Client: The target is a DUF3006 domain-containing protein from Eubacteriales: MQKTYTVIEIYEADFGCEERPEGQETMVGIRLKAEDGEEIHRQEADAELYAQNINEGDKVIFIEGRIEKQC

The starting nanobody, numbered sequentially, is: QVQLVESGGGLVQAGGSLRLSCAASGRTSSIYNMGWFRQAPGKEREFVAAIILSSGTTYYADSVKGRFTISRDNAKNTVYLQMNSLKPEDTAVYYCAADRYYQLGSSDENLYAYWGQGTQVTVSS

Consultant: Structures and binding changes alike are computed predictions, not measurements.

Client: In the binder's CDR3, Y102 lies against target F15 and Q43, and S107 grazes target E38. Is Y102R with S107V harmful or helpful?

Consultant: Very harmful, by prediction. No reliable pose emerges. Losing the aromatic ring beside F15 may matter, but the mutations aren't separated.

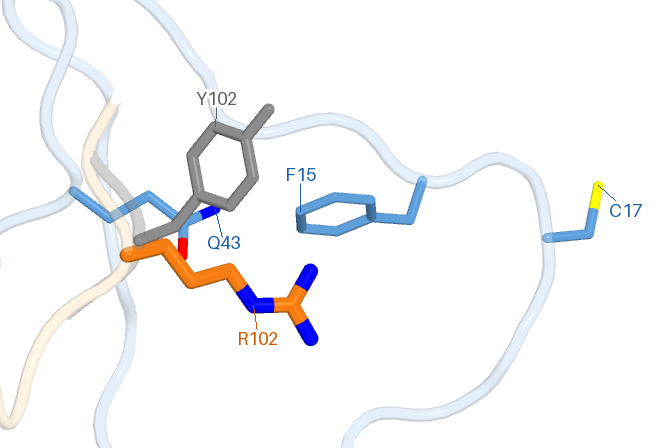
Y102R near target F15 and Q43, with old side chains gray, new ones orange and target residues blue. In every panel, a dashed line is a polar contact in that particular model; the discussion ignores those that don't recur across predictions.

Client: Binder D99, also in CDR3, has no steady target contact. Does D99N hurt?

Consultant: No, predicted binding is essentially unchanged. The asparagine only brushes target R42, so the charge seems dispensable here. D99 stays.

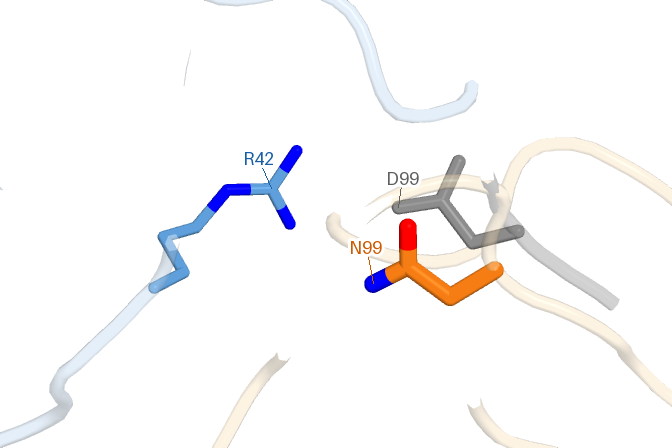
D99N near target R42.

Client: Binder L104 touches target H41 and hydrogen-bonds with it backbone to backbone; L111 nestles against target I40, R42 and F62. Is binding lost with L104Q plus L111I?

Consultant: Yes, predicted binding declines, and the pose becomes uncertain. Either added polarity or isoleucine's different branching could disturb the fit.

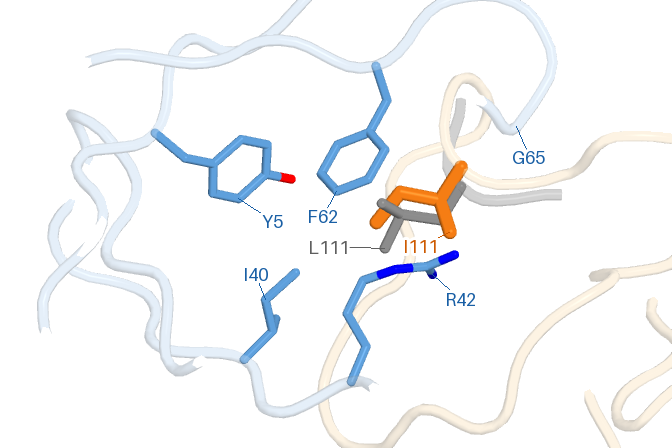
L111I near target I40, R42 and F62.

Client: Binder D108 hydrogen-bonds to target Y5. My colleague thinks D108E binds more poorly. Is that true?

Consultant: The prediction agrees, and offers no dependable pose. The charge is preserved, so the extra length probably spoils the bond's geometry.

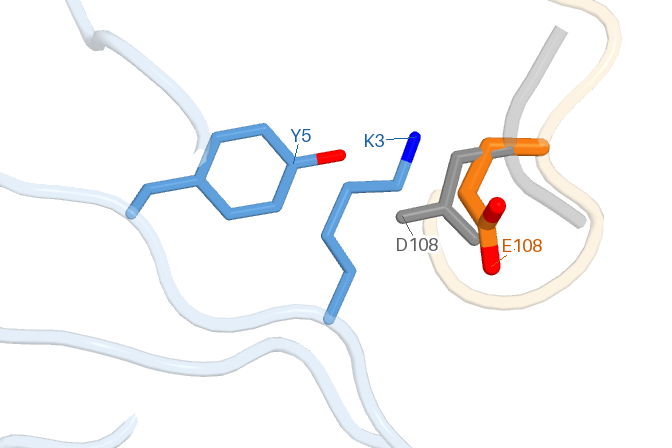
D108E near target K3 and Y5.

Client: Binder Y101 rests on target M27 and Q43. If Y101R were the only difference, would binding remain the same?

Consultant: No, it is predicted to increase. Arginine contacts target M27, R42 and E44 and forms salt bridges with E44 and E48, though binder L111 loses a backbone hydrogen bond to R42. Complementing those acidic residues likely explains the gain. This becomes the running best.

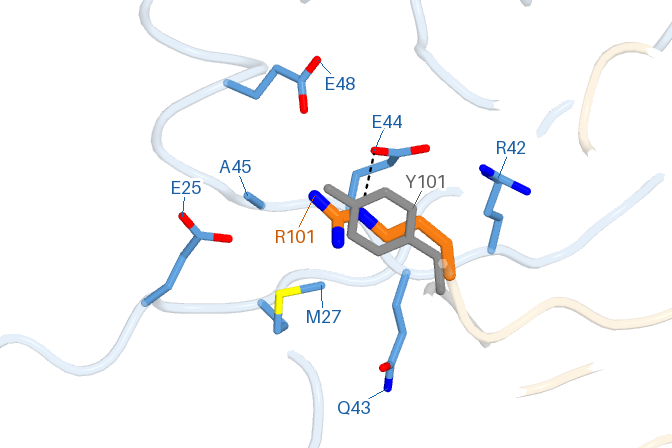
Y101R near target M27, R42, E44 and E48.

Client: Is D108P, replacing the binder's partner for target Y5, harmful or helpful?

Consultant: Predicted to be very harmful, with no settled pose. Proline's side chain cannot hydrogen-bond, and it may also distort the loop.

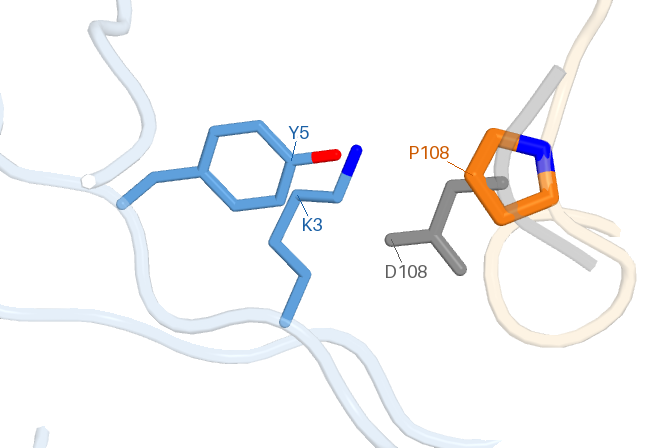
D108P near target K3 and Y5.

Client: Binder L104 pairs with target H41's backbone, S106 touches target I40, and Y112 skims target E64 and G65. Do L104V, S106H and Y112N together hurt?

Consultant: Yes, predicted binding falls sharply, leaving no trustworthy pose. Histidine might crowd I40, but any of the three could be responsible.

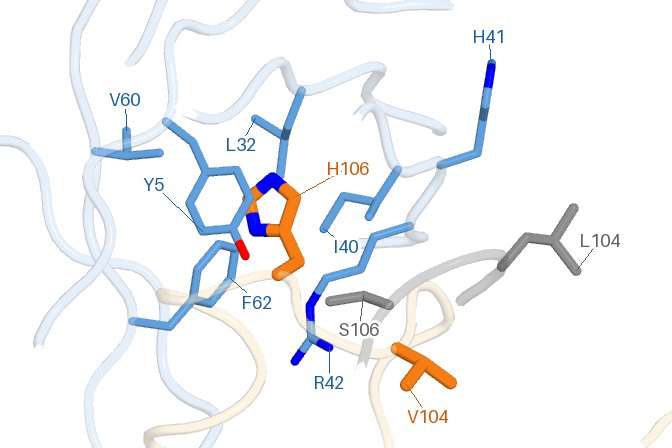
L104V and S106H laid onto the earlier pose, near target I40 and H41.

Client: Binder G105 grazes target E38 through I40. N110 touches target Q2 and F62 and hydrogen-bonds to the backbones of M1, E64 and G65, which Y112 approaches too. Is binding lost with G105D, N110V and Y112R?

Consultant: Yes, predicted binding declines steeply, without a credible pose. Aspartate could repel the target's glutamates, and valine offers no side-chain hydrogen bond; neither explanation is isolated.

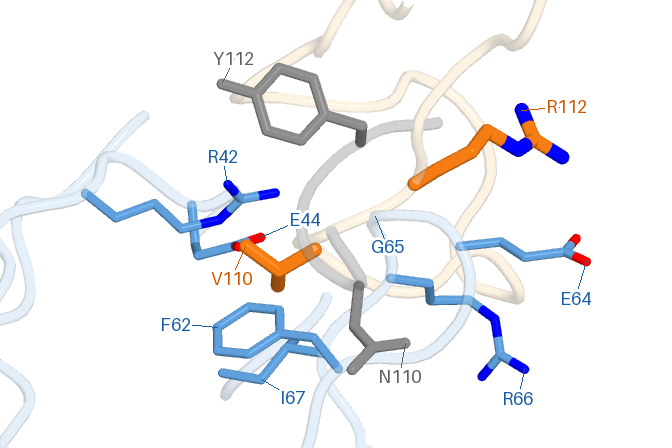
N110V and Y112R laid onto the earlier pose, near target F62, E64 and G65.

Client: Binder R100 skims target E48, G65 and R66, S106 touches target I40, and S107 grazes target E38. Does R100Q with S106A and S107R bind more poorly, as my colleague suspects?

Consultant: No, it is predicted to bind more strongly. Q100 brushes target Q43, A106 brushes I40, and R107 settles against E38. Binder Y102 gains contact with target F15 and another hydrogen bond to Q43, while R101 loses M27 and E48. Positive charge near E38 plausibly helps, but the credit is shared. All three carry forward.

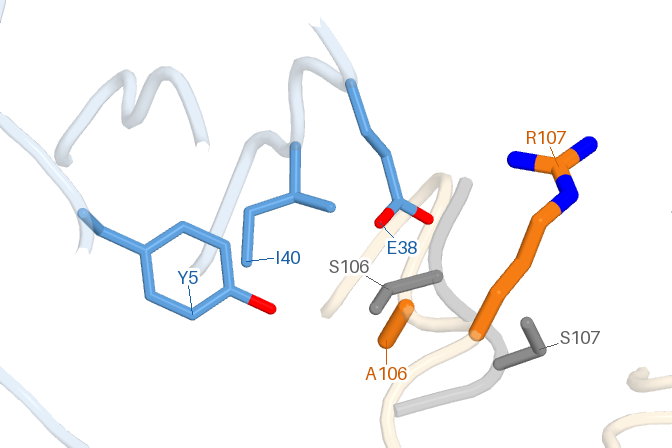
S106A and S107R near target E38 and I40.

Client: Binder R101 salt-bridges target E44, G105 grazes target E38 through I40, and A113 skims target E64 and G65. With R101N, G105N and A113H, would binding remain the same?

Consultant: No, it is predicted to decrease greatly. N101 hydrogen-bonds to target Q43's backbone, N105 bonds to E38, and H113 stays peripheral. The salt bridge disappears, as do Y102's contact with F15 and R107's with E38. Those losses seemingly outweigh the new bonds.

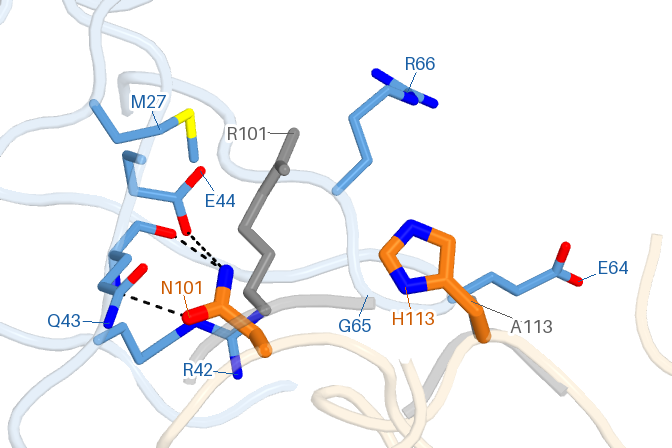
R101N and A113H near target Q43, E44 and E64.

Client: Binder L111 sits against target I40, R42 and F62. Is L111A harmful or helpful?

Consultant: Severely harmful in the prediction, with no convincing pose. Alanine presumably leaves this largely hydrophobic patch unfilled, suggesting leucine is an anchor.

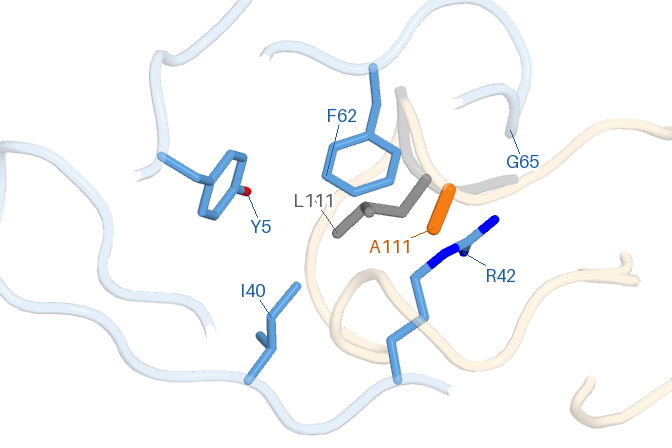
L111A laid onto the earlier pose, near target I40, R42 and F62.

Client: Binder R27, in CDR1, has no steady contact; A106 brushes target I40, and D108 bonds to target Y5. Do R27I, A106V and D108Y hurt?

Consultant: Yes, predicted binding suffers badly, and the pose is unresolved. A bulky ring at 108 is a suspect, given the glutamate result, but it isn't tested alone.

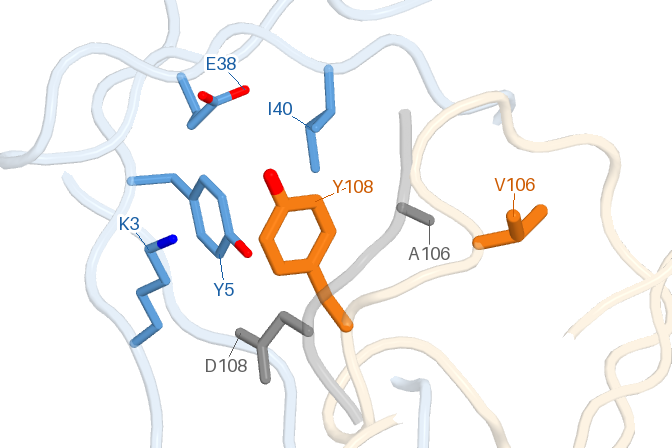
D108Y and A106V near target Y5 and I40.

Client: Binder G105 lightly touches target E38, E39 and I40. Is binding lost with G105S?

Consultant: Yes, predicted binding declines. Serine makes the same faint contacts, while binder R107 loses its contact with E38. The loop may need glycine's backbone freedom.

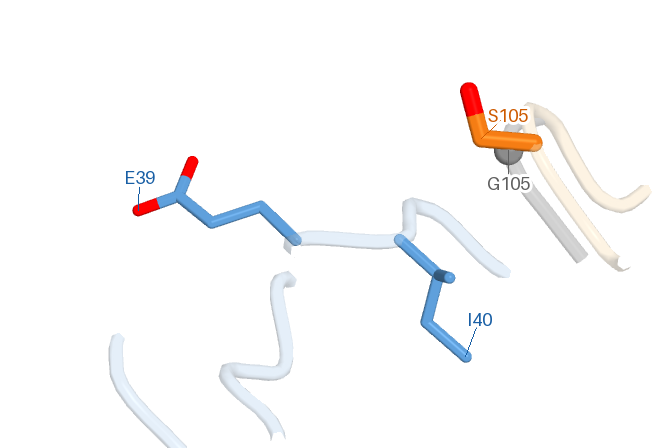
G105S near target E39 and I40.

Client: Binder R101 salt-bridges target E44, and Y102 lies against target F15 and Q43. Is my colleague right that R101K with Y102P binds more poorly?

Consultant: Yes, according to the prediction. Lysine keeps the salt bridge. Proline retains one backbone bond to Q43 but loses the other, along with F15. That points toward the missing tyrosine, without clearing lysine.

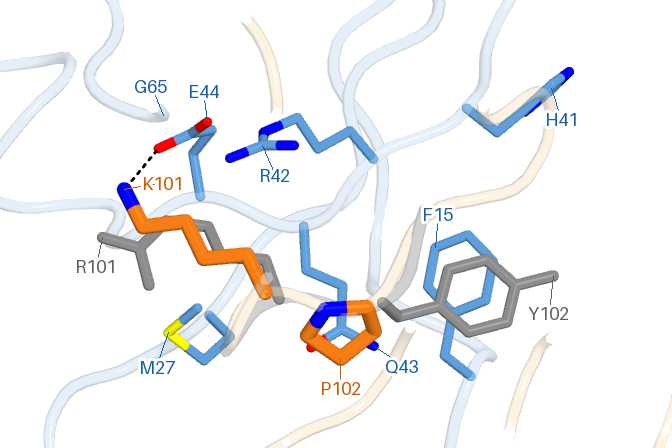
R101K and Y102P near target F15, Q43 and E44.

Client: Binder D108 bonds to target Y5, while N110 touches target F62 and bonds to the M1 and G65 backbones. With D108N and N110D, would binding remain the same?

Consultant: No, it is predicted to increase. N108 keeps the Y5 bond and adds contact with target K3. D110 gives up M1, retains F62 and G65, and adds a backbone bond with E64. Binder R101 regains target M27, and R107 bonds through backbone to E38. Moving the charge while preserving size may seat the loop better. Both mutations join the running best.

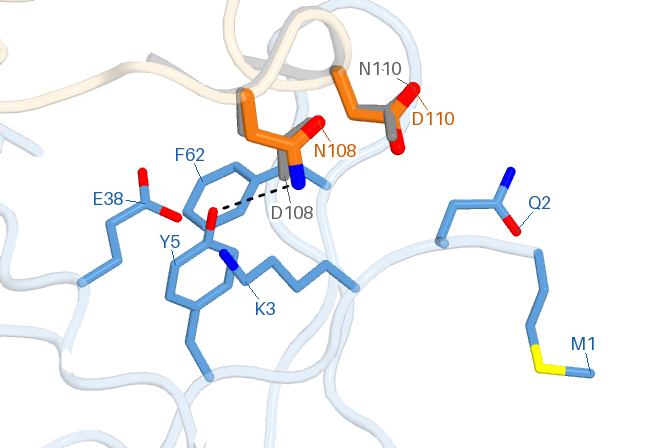
D108N and N110D near target K3, Y5 and F62.

Client: Binder S54, in CDR2, skims target F15 and E18; L111 now contacts target Y5, I40, R42 and F62. Is S54P with L111A harmful or helpful?

Consultant: Predicted to be very harmful, with no reliable pose. L111A alone was already damaging, so it probably suffices as an explanation.

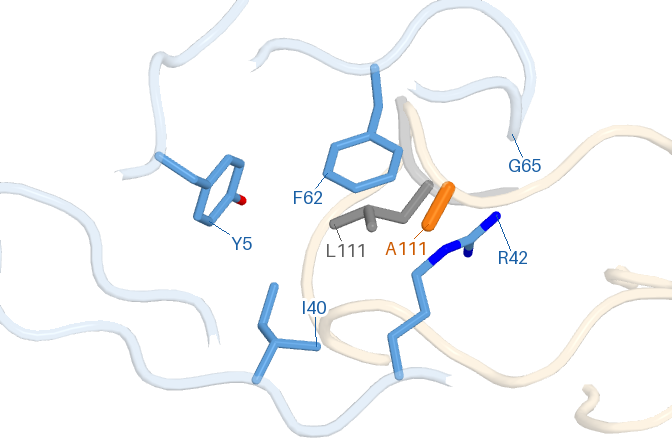
L111A laid onto the earlier pose, near target Y5, I40 and F62.

Client: Binder R101 salt-bridges target E44, and R107 has its backbone bond to target E38. Does reverting both, R101Y and R107S, hurt?

Consultant: Yes, predicted binding drops sharply. Tyrosine touches target M27, R42 and Q43 but cannot form the salt bridge, and serine only grazes E38. Binder Y102 also loses target H41, and N108 loses K3. Removing two positive charges near glutamates is the likely cost.

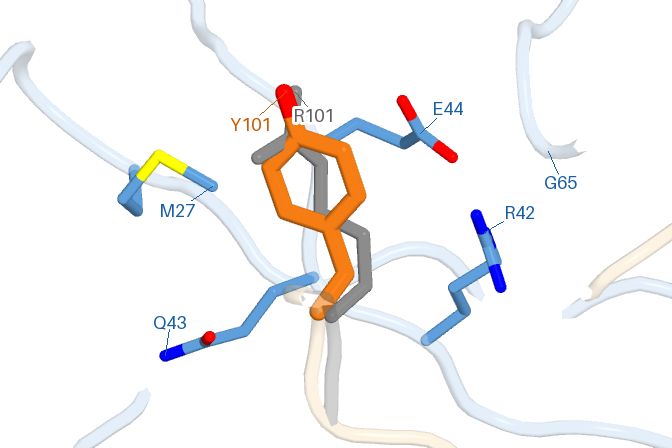
R101Y near target M27, R42 and E44.

Client: Binder L104 pairs with target H41's backbone, R107 bonds to target E38, and D110 meets target F62, E64 and G65. Is binding lost with L104F, R107S and D110N?

Consultant: Yes, predicted binding declines greatly. F104 keeps the backbone pairing, S107 adds a hydrogen bond to E38, and N110 trades E64 for M1. These contacts don't explain so large a drop.

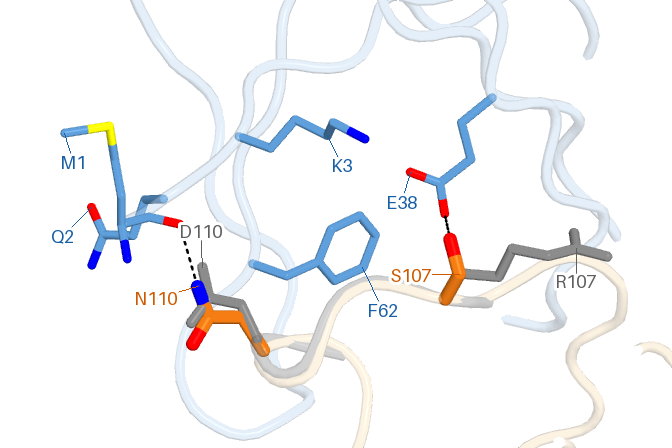
D110N and R107S near target M1, E38 and F62.

Client: Which design is best overall?

Consultant: The candidate carrying R100Q, Y101R, S106A, S107R, D108N and N110D: QVQLVESGGGLVQAGGSLRLSCAASGRTSSIYNMGWFRQAPGKEREFVAAIILSSGTTYYADSVKGRFTISRDNAKNTVYLQMNSLKPEDTAVYYCAADQRYQLGARNEDLYAYWGQGTQVTVSS

It is predicted to bind far better than the start, with moderate confidence in its interface.

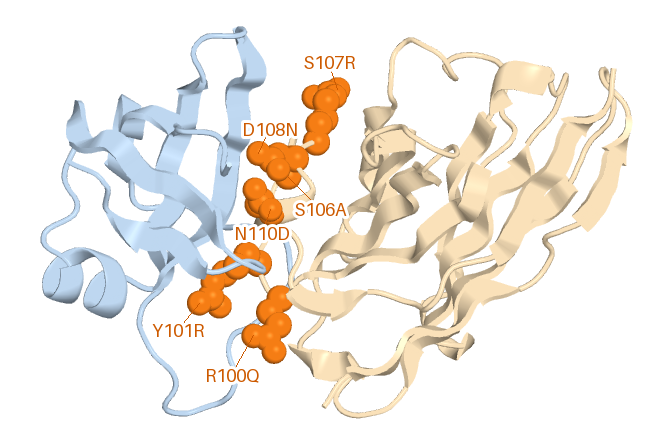
The final complex, target pale blue and binder pale orange, with changed side chains as orange spheres.

Client: What does this target want from a binder?

Consultant: The predictions favor a CDR3 whose backbone pairs with the target strand at H41 and Q43, through binder L104 and Y102. Tyrosine at 102 also covers target F15, while binder Q103 and D99 engage target R42. Leucine at 111 fills the patch around target Y5, I40 and F62.

They also favor arginine at binder 101 for target E44, glycine at 105, and a short polar side chain at 108 for target Y5. Arginine at 107 near target E38 and aspartate at 110 near F62 look useful, though only tested in combinations. Avoid shrinking L111, giving 105 a side chain, putting a longer residue or proline at 108, or stripping the positive charges facing the target's glutamates.